# Varying a minibinder against urease subunit gamma

The binder covers a largely hydrophobic surface on urease subunit gamma from Blochmanniella pennsylvanica. Helices present leucine, tyrosine and proline side chains, a neighbouring stretch adds isoleucine and methionine, and charged residues border both.

Target sequence: MKLLPREKDKLLLFTAALLAEKRRNRGLKLNYPEAIALISAVILEGAREGKSVAELMDVGKNVLTRDDVMIGVPEMITNVQVEATFSDGTKLVTVHDPII

Starting 94-residue binder: GKSLVELLRERFKKLDKKVAEVFFALFFGDGDAEEVLASLSPEERERVFKELRDFIKRVGSAKKVVLLFFVLYDYYKDEGKTPEELVEVLKKLQ

The predicted pose of the binder on its target:
Amino acid sequence: MKLLPREKDKLLLFTAALLAEKRRNRGLKLNYPEAIALISAVILEGAREGKSVAELMDVGKNVLTRDDVMIGVPEMITNVQVEATFSDGTKLVTVHDPII
Amino acid sequence: GKSLVELLRERFKKLDKKVAEVFFALFFGDGDAEEVLASLSPEERERVFKELRDFIKRVGSAKKVVLLFFVLYDYYKDEGKTPEELVEVLKKLQ
Repeated sequence: MKLLPREKDKLLLFTAALLAEKRRNRGLKLNYPEAIALISAVILEGAREGKSVAELMDVGKNVLTRDDVMIGVPEMITNVQVEATFSDGTKLVTVHDPII
Repeated sequence: GKSLVELLRERFKKLDKKVAEVFFALFFGDGDAEEVLASLSPEERERVFKELRDFIKRVGSAKKVVLLFFVLYDYYKDEGKTPEELVEVLKKLQ
């Protein structure tokens, strides 16, 4: 079975997010791509659950705290942008300053 | 648009050593990030973060950021390259 590039990217994102969640649960600090992956995965799952773009912008700010990530990571992440599928179409969700 | 590899080559040809050190520390969890950041003046820290954010902006999406992590992991962690060695390797690529 061959996967489209978009499908491969989604598998990589989801895999990274699962690993990031396991690391966070062990008390390990997340690096930059792990933090991005976990926030993005929560947004994607929220869209599948029927949350609105406005709700997901708030949810995305509540995924990680500064204590969950390496020093410098909050400053690197000024926003996270995720293309998510909703019942009425595909929309871009942008979460500004997700780690305060 | 340009491929992820082409973007890396263009950026790393001009990459400041301090920017590279911070980039790889934040991407791979190298224990040097706190020390490197503490050694920077406020102006240098702002410049480094601006350059890193500009690079990430060109990568474009969360999915590509994660892809970049996996692509670079082979060169950095599995082959044991230092940030300086990795930058030199990338400078030699066309």

Binder helices 2 and 5 meet around target Y32 and P33, with helix 5 also reaching target D9, L12 and L13. Helices 3 and 4 cover the stretch from target I71 to T78.

All structures and binding effects here are computed, not measured. Each variant is compared with the reference, the best design so far. Residues belong to the binder unless marked as the target's.

1. Predicted affinity with F27Q and F49I falls far below the reference. F27 in helix 2 lies against target Y32 and P33, and F49 in helix 4 against target G72, E75 and M76. The variant cannot be placed reliably on the target. Losing two aromatic rings probably removes important packing, though their effects cannot be separated.

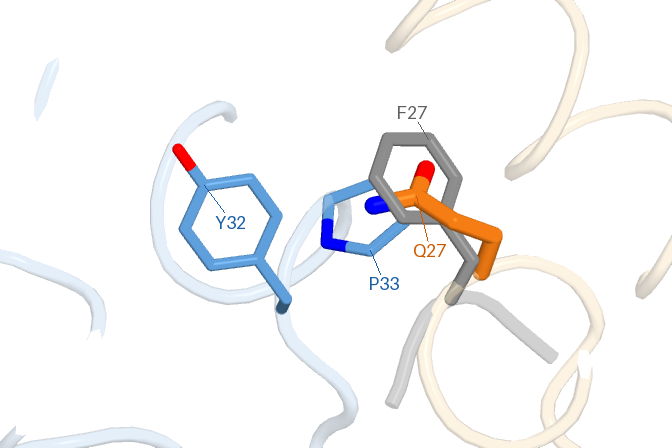
F27Q beside target Y32 and P33, with the old side chain gray, the new one orange and target residues blue. These views use one predicted model apiece and draw its polar contacts as dashes; the text follows the consensus of the predictions, so the two can differ.

2. Given A25F and K63V, the binder is predicted to bind about as before. The larger F25 in helix 2 turns a glancing contact with target M70 into packing, while V63 in helix 5 meets target D9 as lysine does. The added hydrophobic surface brings no net gain, and neither replacement is kept.

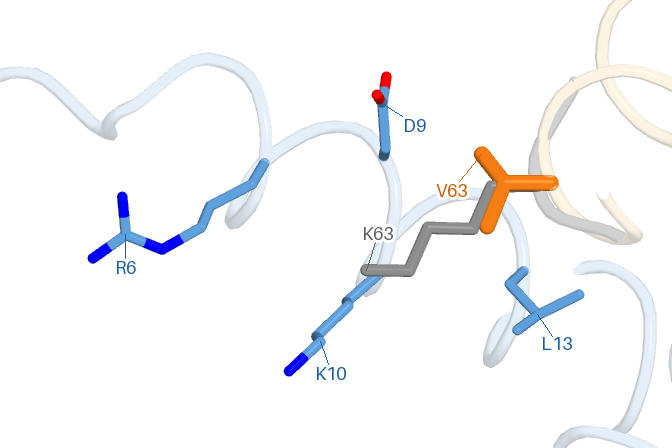
K63V with target R6, D9, K10 and L13.

3. L67R and F69Y leave the modelled hold on the target tighter. In helix 5, R67 preserves leucine's contact with target L12 and adds a salt bridge to target D9, a pairing suited to arginine's long stem and charged tip. Y69 keeps a ring against target P33 while adding a hydroxyl. Either could help, and both enter the reference.

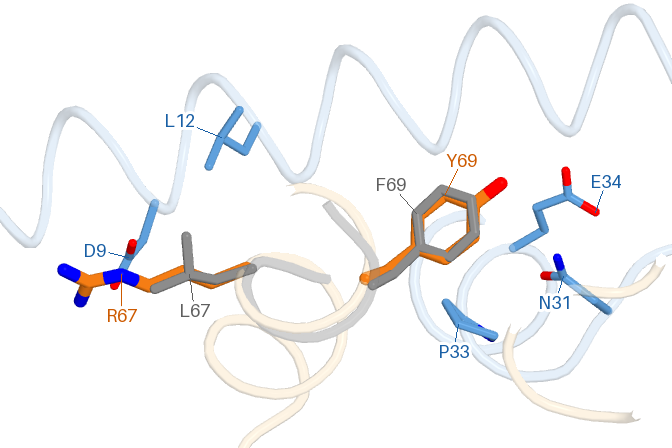
F69Y and L67R with target D9, L12, N31, P33 and E34.

4. Here R67E and Y69H keep predicted binding roughly steady. E67 loses the salt bridge and only grazes target L12, while H69 still rests on target P33. The bridge may therefore be dispensable, or histidine may compensate for it. The reference retains R67 and Y69.

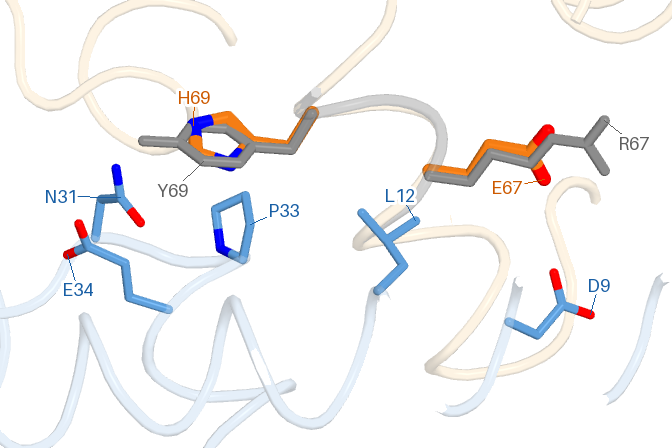
Y69H and R67E with target D9, L12, N31, P33 and E34.

5. With A33P and I56M, the modelled complex seems more tightly bound. Position 33 in helix 3 still just brushes target M70 and I71, and position 56 in helix 4 keeps target Y32 but loses target M76. Elsewhere, A62 gains a backbone hydrogen bond with target Q81, and V65 meets target I36, suggesting that helix 5 settles differently. Both replacements carry forward.

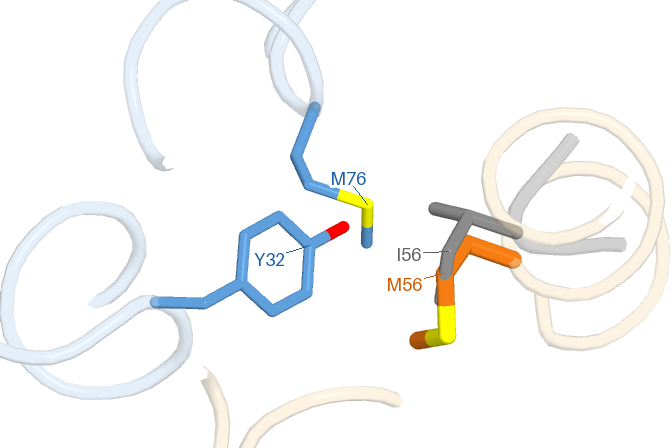
I56M with target Y32 and M76.

6. Computed affinity with F27M and R53E declines sharply, so the reference stands. M27 keeps the backbone hydrogen bond to target N31 and the packing against target Y32 and P33. In helix 4, E53 retains only target T78, losing arginine's contact with target M76 and its hydrogen bond to the backbone of target E75. An acid near that glutamate may be repelled, although methionine could also be a poor substitute for the ring.

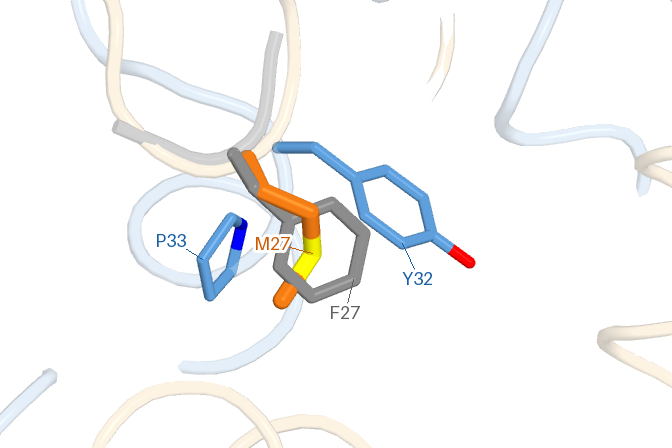
F27M with target Y32 and P33.

7. Given L26M, F28T and Y69F, the binder is expected to bind far less readily. M26 keeps leucine's contacts and adds target V73, position 28 still skims target N31, and F69 reaches target L19 and E34 as well as target P33. These contacts do not explain the drop, but they show that touching more residues need not help. All three replacements are discarded.

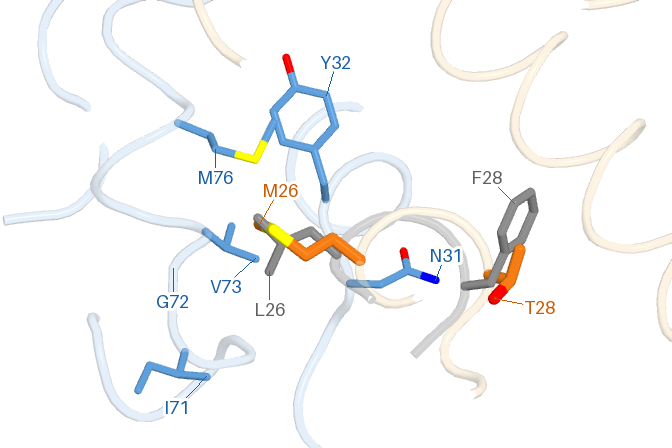
L26M and F28T with target N31, Y32, I71, G72, V73 and M76.

8. F27N and Y69L leave the predicted hold much looser and are dropped. Both reference rings lie against target P33, and without them no dependable binding arrangement emerges. Aromatic faces generally pack well against proline, a fit that a small amide and a branched aliphatic side chain may not reproduce.

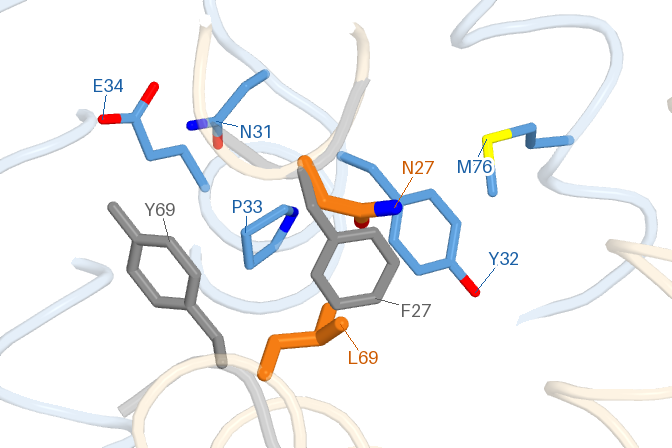
F27N and Y69L with target N31, Y32, P33, E34 and M76.

9. Here A62P and K63E raise predicted binding. In helix 5, P62 trades alanine's backbone hydrogen bond with target Q81 for packing against target I36, S40 and Q81. E63 keeps contact with target D9, adds target L13 and forms a salt bridge with target K10. A rigid, snug ring and a complementary charge are both plausible contributors, and the pair joins the reference.

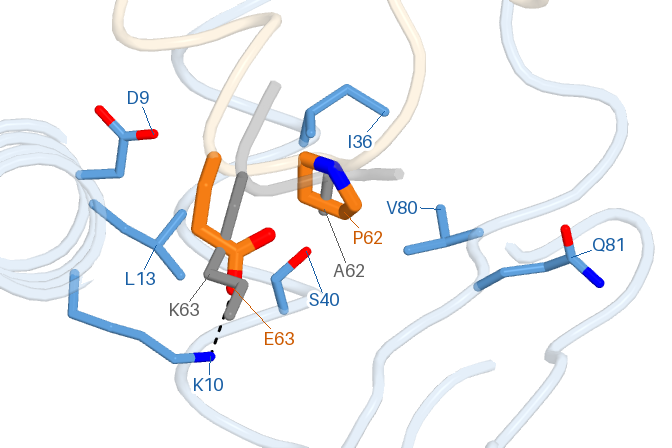
A62P and K63E with target D9, K10, L13, I36, S40 and Q81.

10. With L8A and V48A, the modelled complex seems about as tightly bound. These positions, in helices 1 and 4, make no lasting target contact before or after trimming, which fits the neutral result. The reference is unchanged.

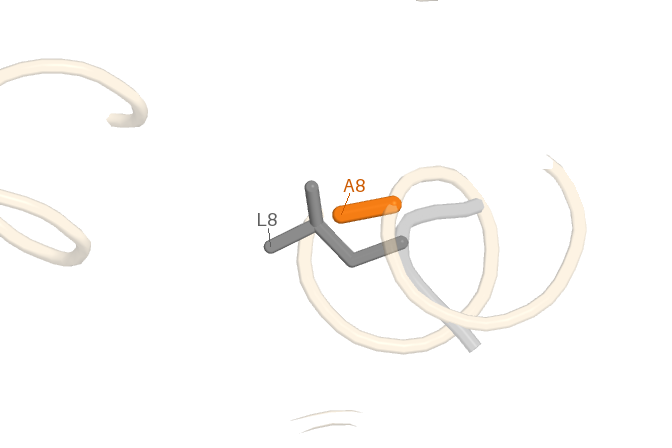
L8A, with no target residue close enough to draw.

11. Predicted affinity with K13R, A20L and L86I improves on the reference, and all three are adopted. They sit in helices 1, 2 and 6, where neither old nor new side chains consistently touch the target. Contacts offer no explanation, though better support of the binder's fold is possible.

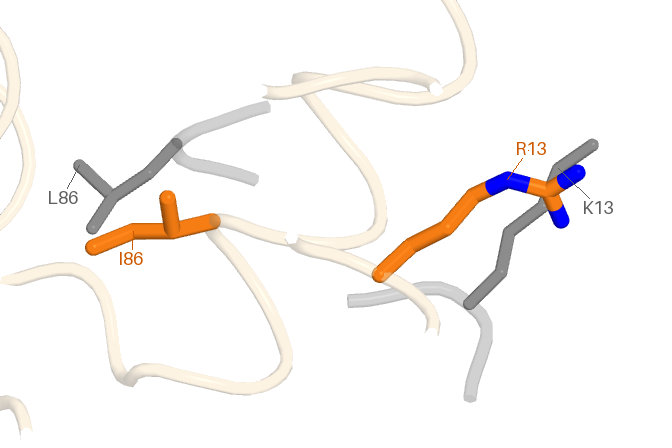
K13R and L86I, with no target residue near enough to show.

12. Given M56V and F70I, the binder is predicted to bind much as before. V56 keeps target Y32 and picks up target M76, while I70 in helix 5 meets target L12 as phenylalanine does. Meanwhile P62 loses target Q81 and V66 loses target A37. Gains and losses may cancel, and neither replacement is kept.

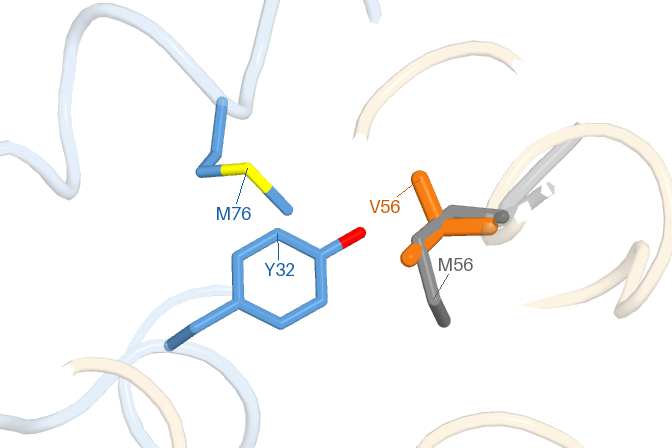
M56V with target Y32 and M76.

13. F27Y and P33L leave the computed hold about as it was, so the reference stays. Y27 reproduces phenylalanine's contacts with target N31, Y32 and P33, consistent with a preference for an aromatic ring here. L33 packs against target M70 and I71, which proline only brushes, and L26 gains target V73, without evident net benefit.

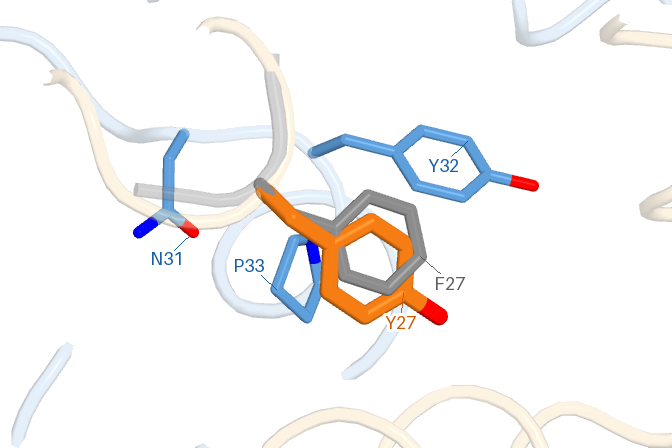
F27Y with target N31, Y32 and P33.

14. Here P33M, R67Y and Y69L lower predicted binding. M33 sits more fully against target M70 and I71. Y67 packs against target L12, whereas R67 only grazes target D9 and L12 in the current reference. L69 keeps target P33, but V65 loses target I36 and V66 loses target A37. Helix 5 may be seated less well, and the set is rejected.

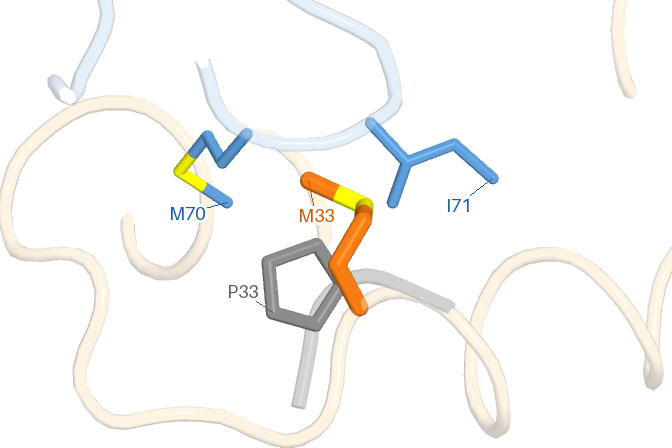
P33M with target M70 and I71.

15. With K50R, V65I and L90V, the modelled complex seems more tightly bound. Positions 50 and 90 make no stable target contact in either form. I65 in helix 5 keeps target Y32 but gives up target P33 and I36. Elsewhere, R45 gains a salt bridge with target E75 and R67 settles against target L12, so the benefit may be indirect. All three carry forward.

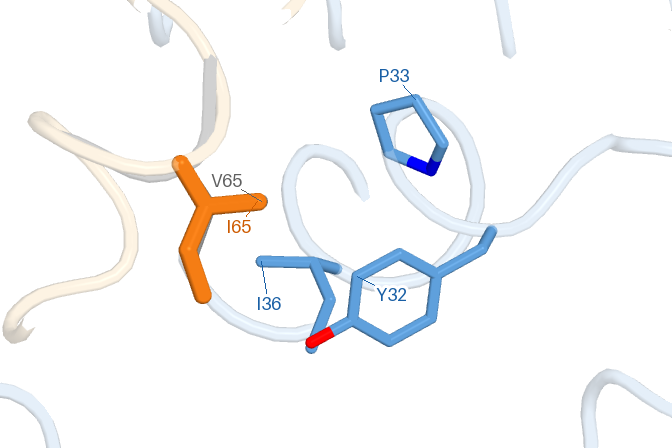
V65I with target Y32, P33 and I36.

16. Computed affinity with L37M and P62Q drops steeply, and neither is retained. M37 in helix 3 keeps leucine's contact with target I71. Q62 still meets target I36 but exchanges target S40 and Q81 for target V80. Losing proline's compact fit is a plausible cause, though the methionine may share the blame.

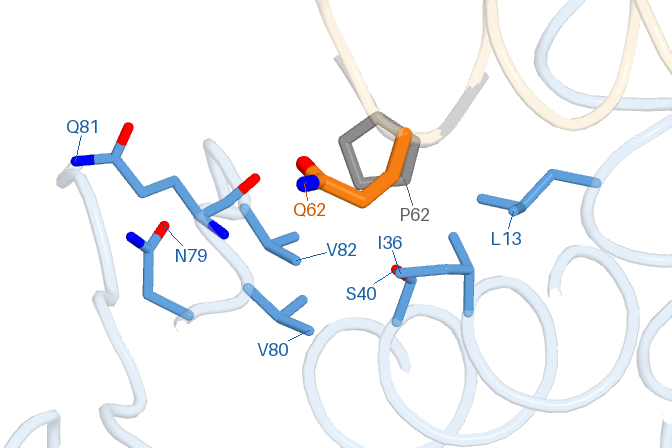
P62Q with target L13, I36, S40, V80 and Q81.

17. Given R67L and Y69F, the binder is expected to bind less readily. Packing against target L12 and P33 survives, but R67's salt bridge to target D9 disappears, as does the hydrogen bond that Y69 now makes to target N31. Gains elsewhere, including a bridge from K64 to target D9, apparently fail to compensate. This reversal agrees with variant 3, and the reference stands.

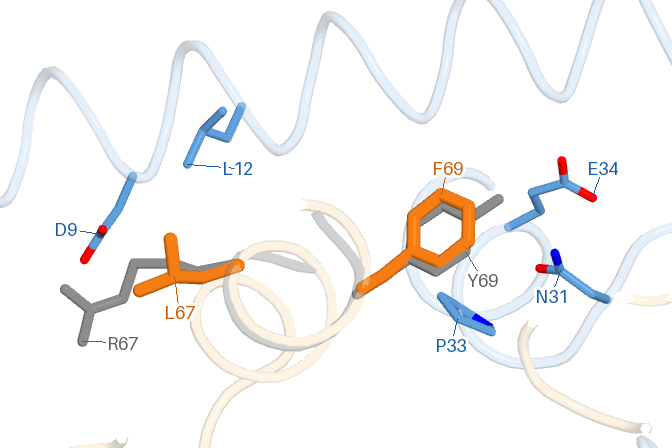
Y69F and R67L with target D9, L12, N31, P33 and E34.

18. F27I, P62D and E63G leave the predicted hold far looser and are discarded. They remove the ring against target Y32 and P33, the proline against target I36, and the salt bridge to target K10. Glycine may also destabilize helix 5. No trustworthy placement emerges, so the new contacts are unknown.

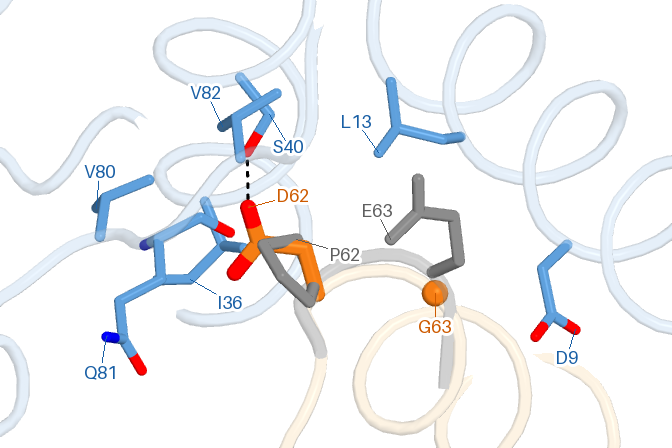
P62D and E63G with target D9, L13, I36, S40 and Q81.

The best design overall is variant 15, which has a confidently modelled interface and is predicted to bind far better than the start. It carries K13R, A20L, A33P, K50R, I56M, A62P, K63E, V65I, L67R, F69Y, L86I and L90V.

Final sequence: GKSLVELLRERFRKLDKKVLEVFFALFFGDGDPEEVLASLSPEERERVFRELRDFMKRVGSPEKIVRLYFVLYDYYKDEGKTPEEIVEVVKKLQ

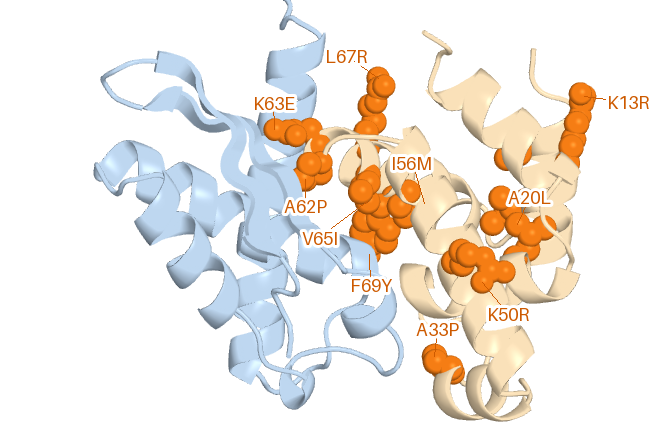
The final complex, with the target pale blue, the binder pale orange and side chains that differ from the start as orange spheres.

The predictions favor a hydrophobic centre around target Y32 and P33, with phenylalanine or tyrosine at binder position 27 and a polar ring, tyrosine or perhaps histidine, at 69. The backbones of L26 and F27 hydrogen-bond to target Y32 and N31, respectively. Nonpolar side chains at 56 and 65 flank target Y32, while L26, F49 and L52 cover target M76, L37 meets target I71, and V66 and F70 cover target L12.

Around that centre, the favored design places proline at 62, glutamate at 63 opposite target K10, and arginines at 45 and 53 near target E75. Arginine at 67 complements target D9 but appears negotiable.

The predictions argue against nonaromatic residues at 27, leucine or phenylalanine at 69, glutamine or aspartate at 62, and glutamate at 53, while extra bulk against target M70 shows no clear benefit. Every variant combines replacements, so each of these preferences remains an inference.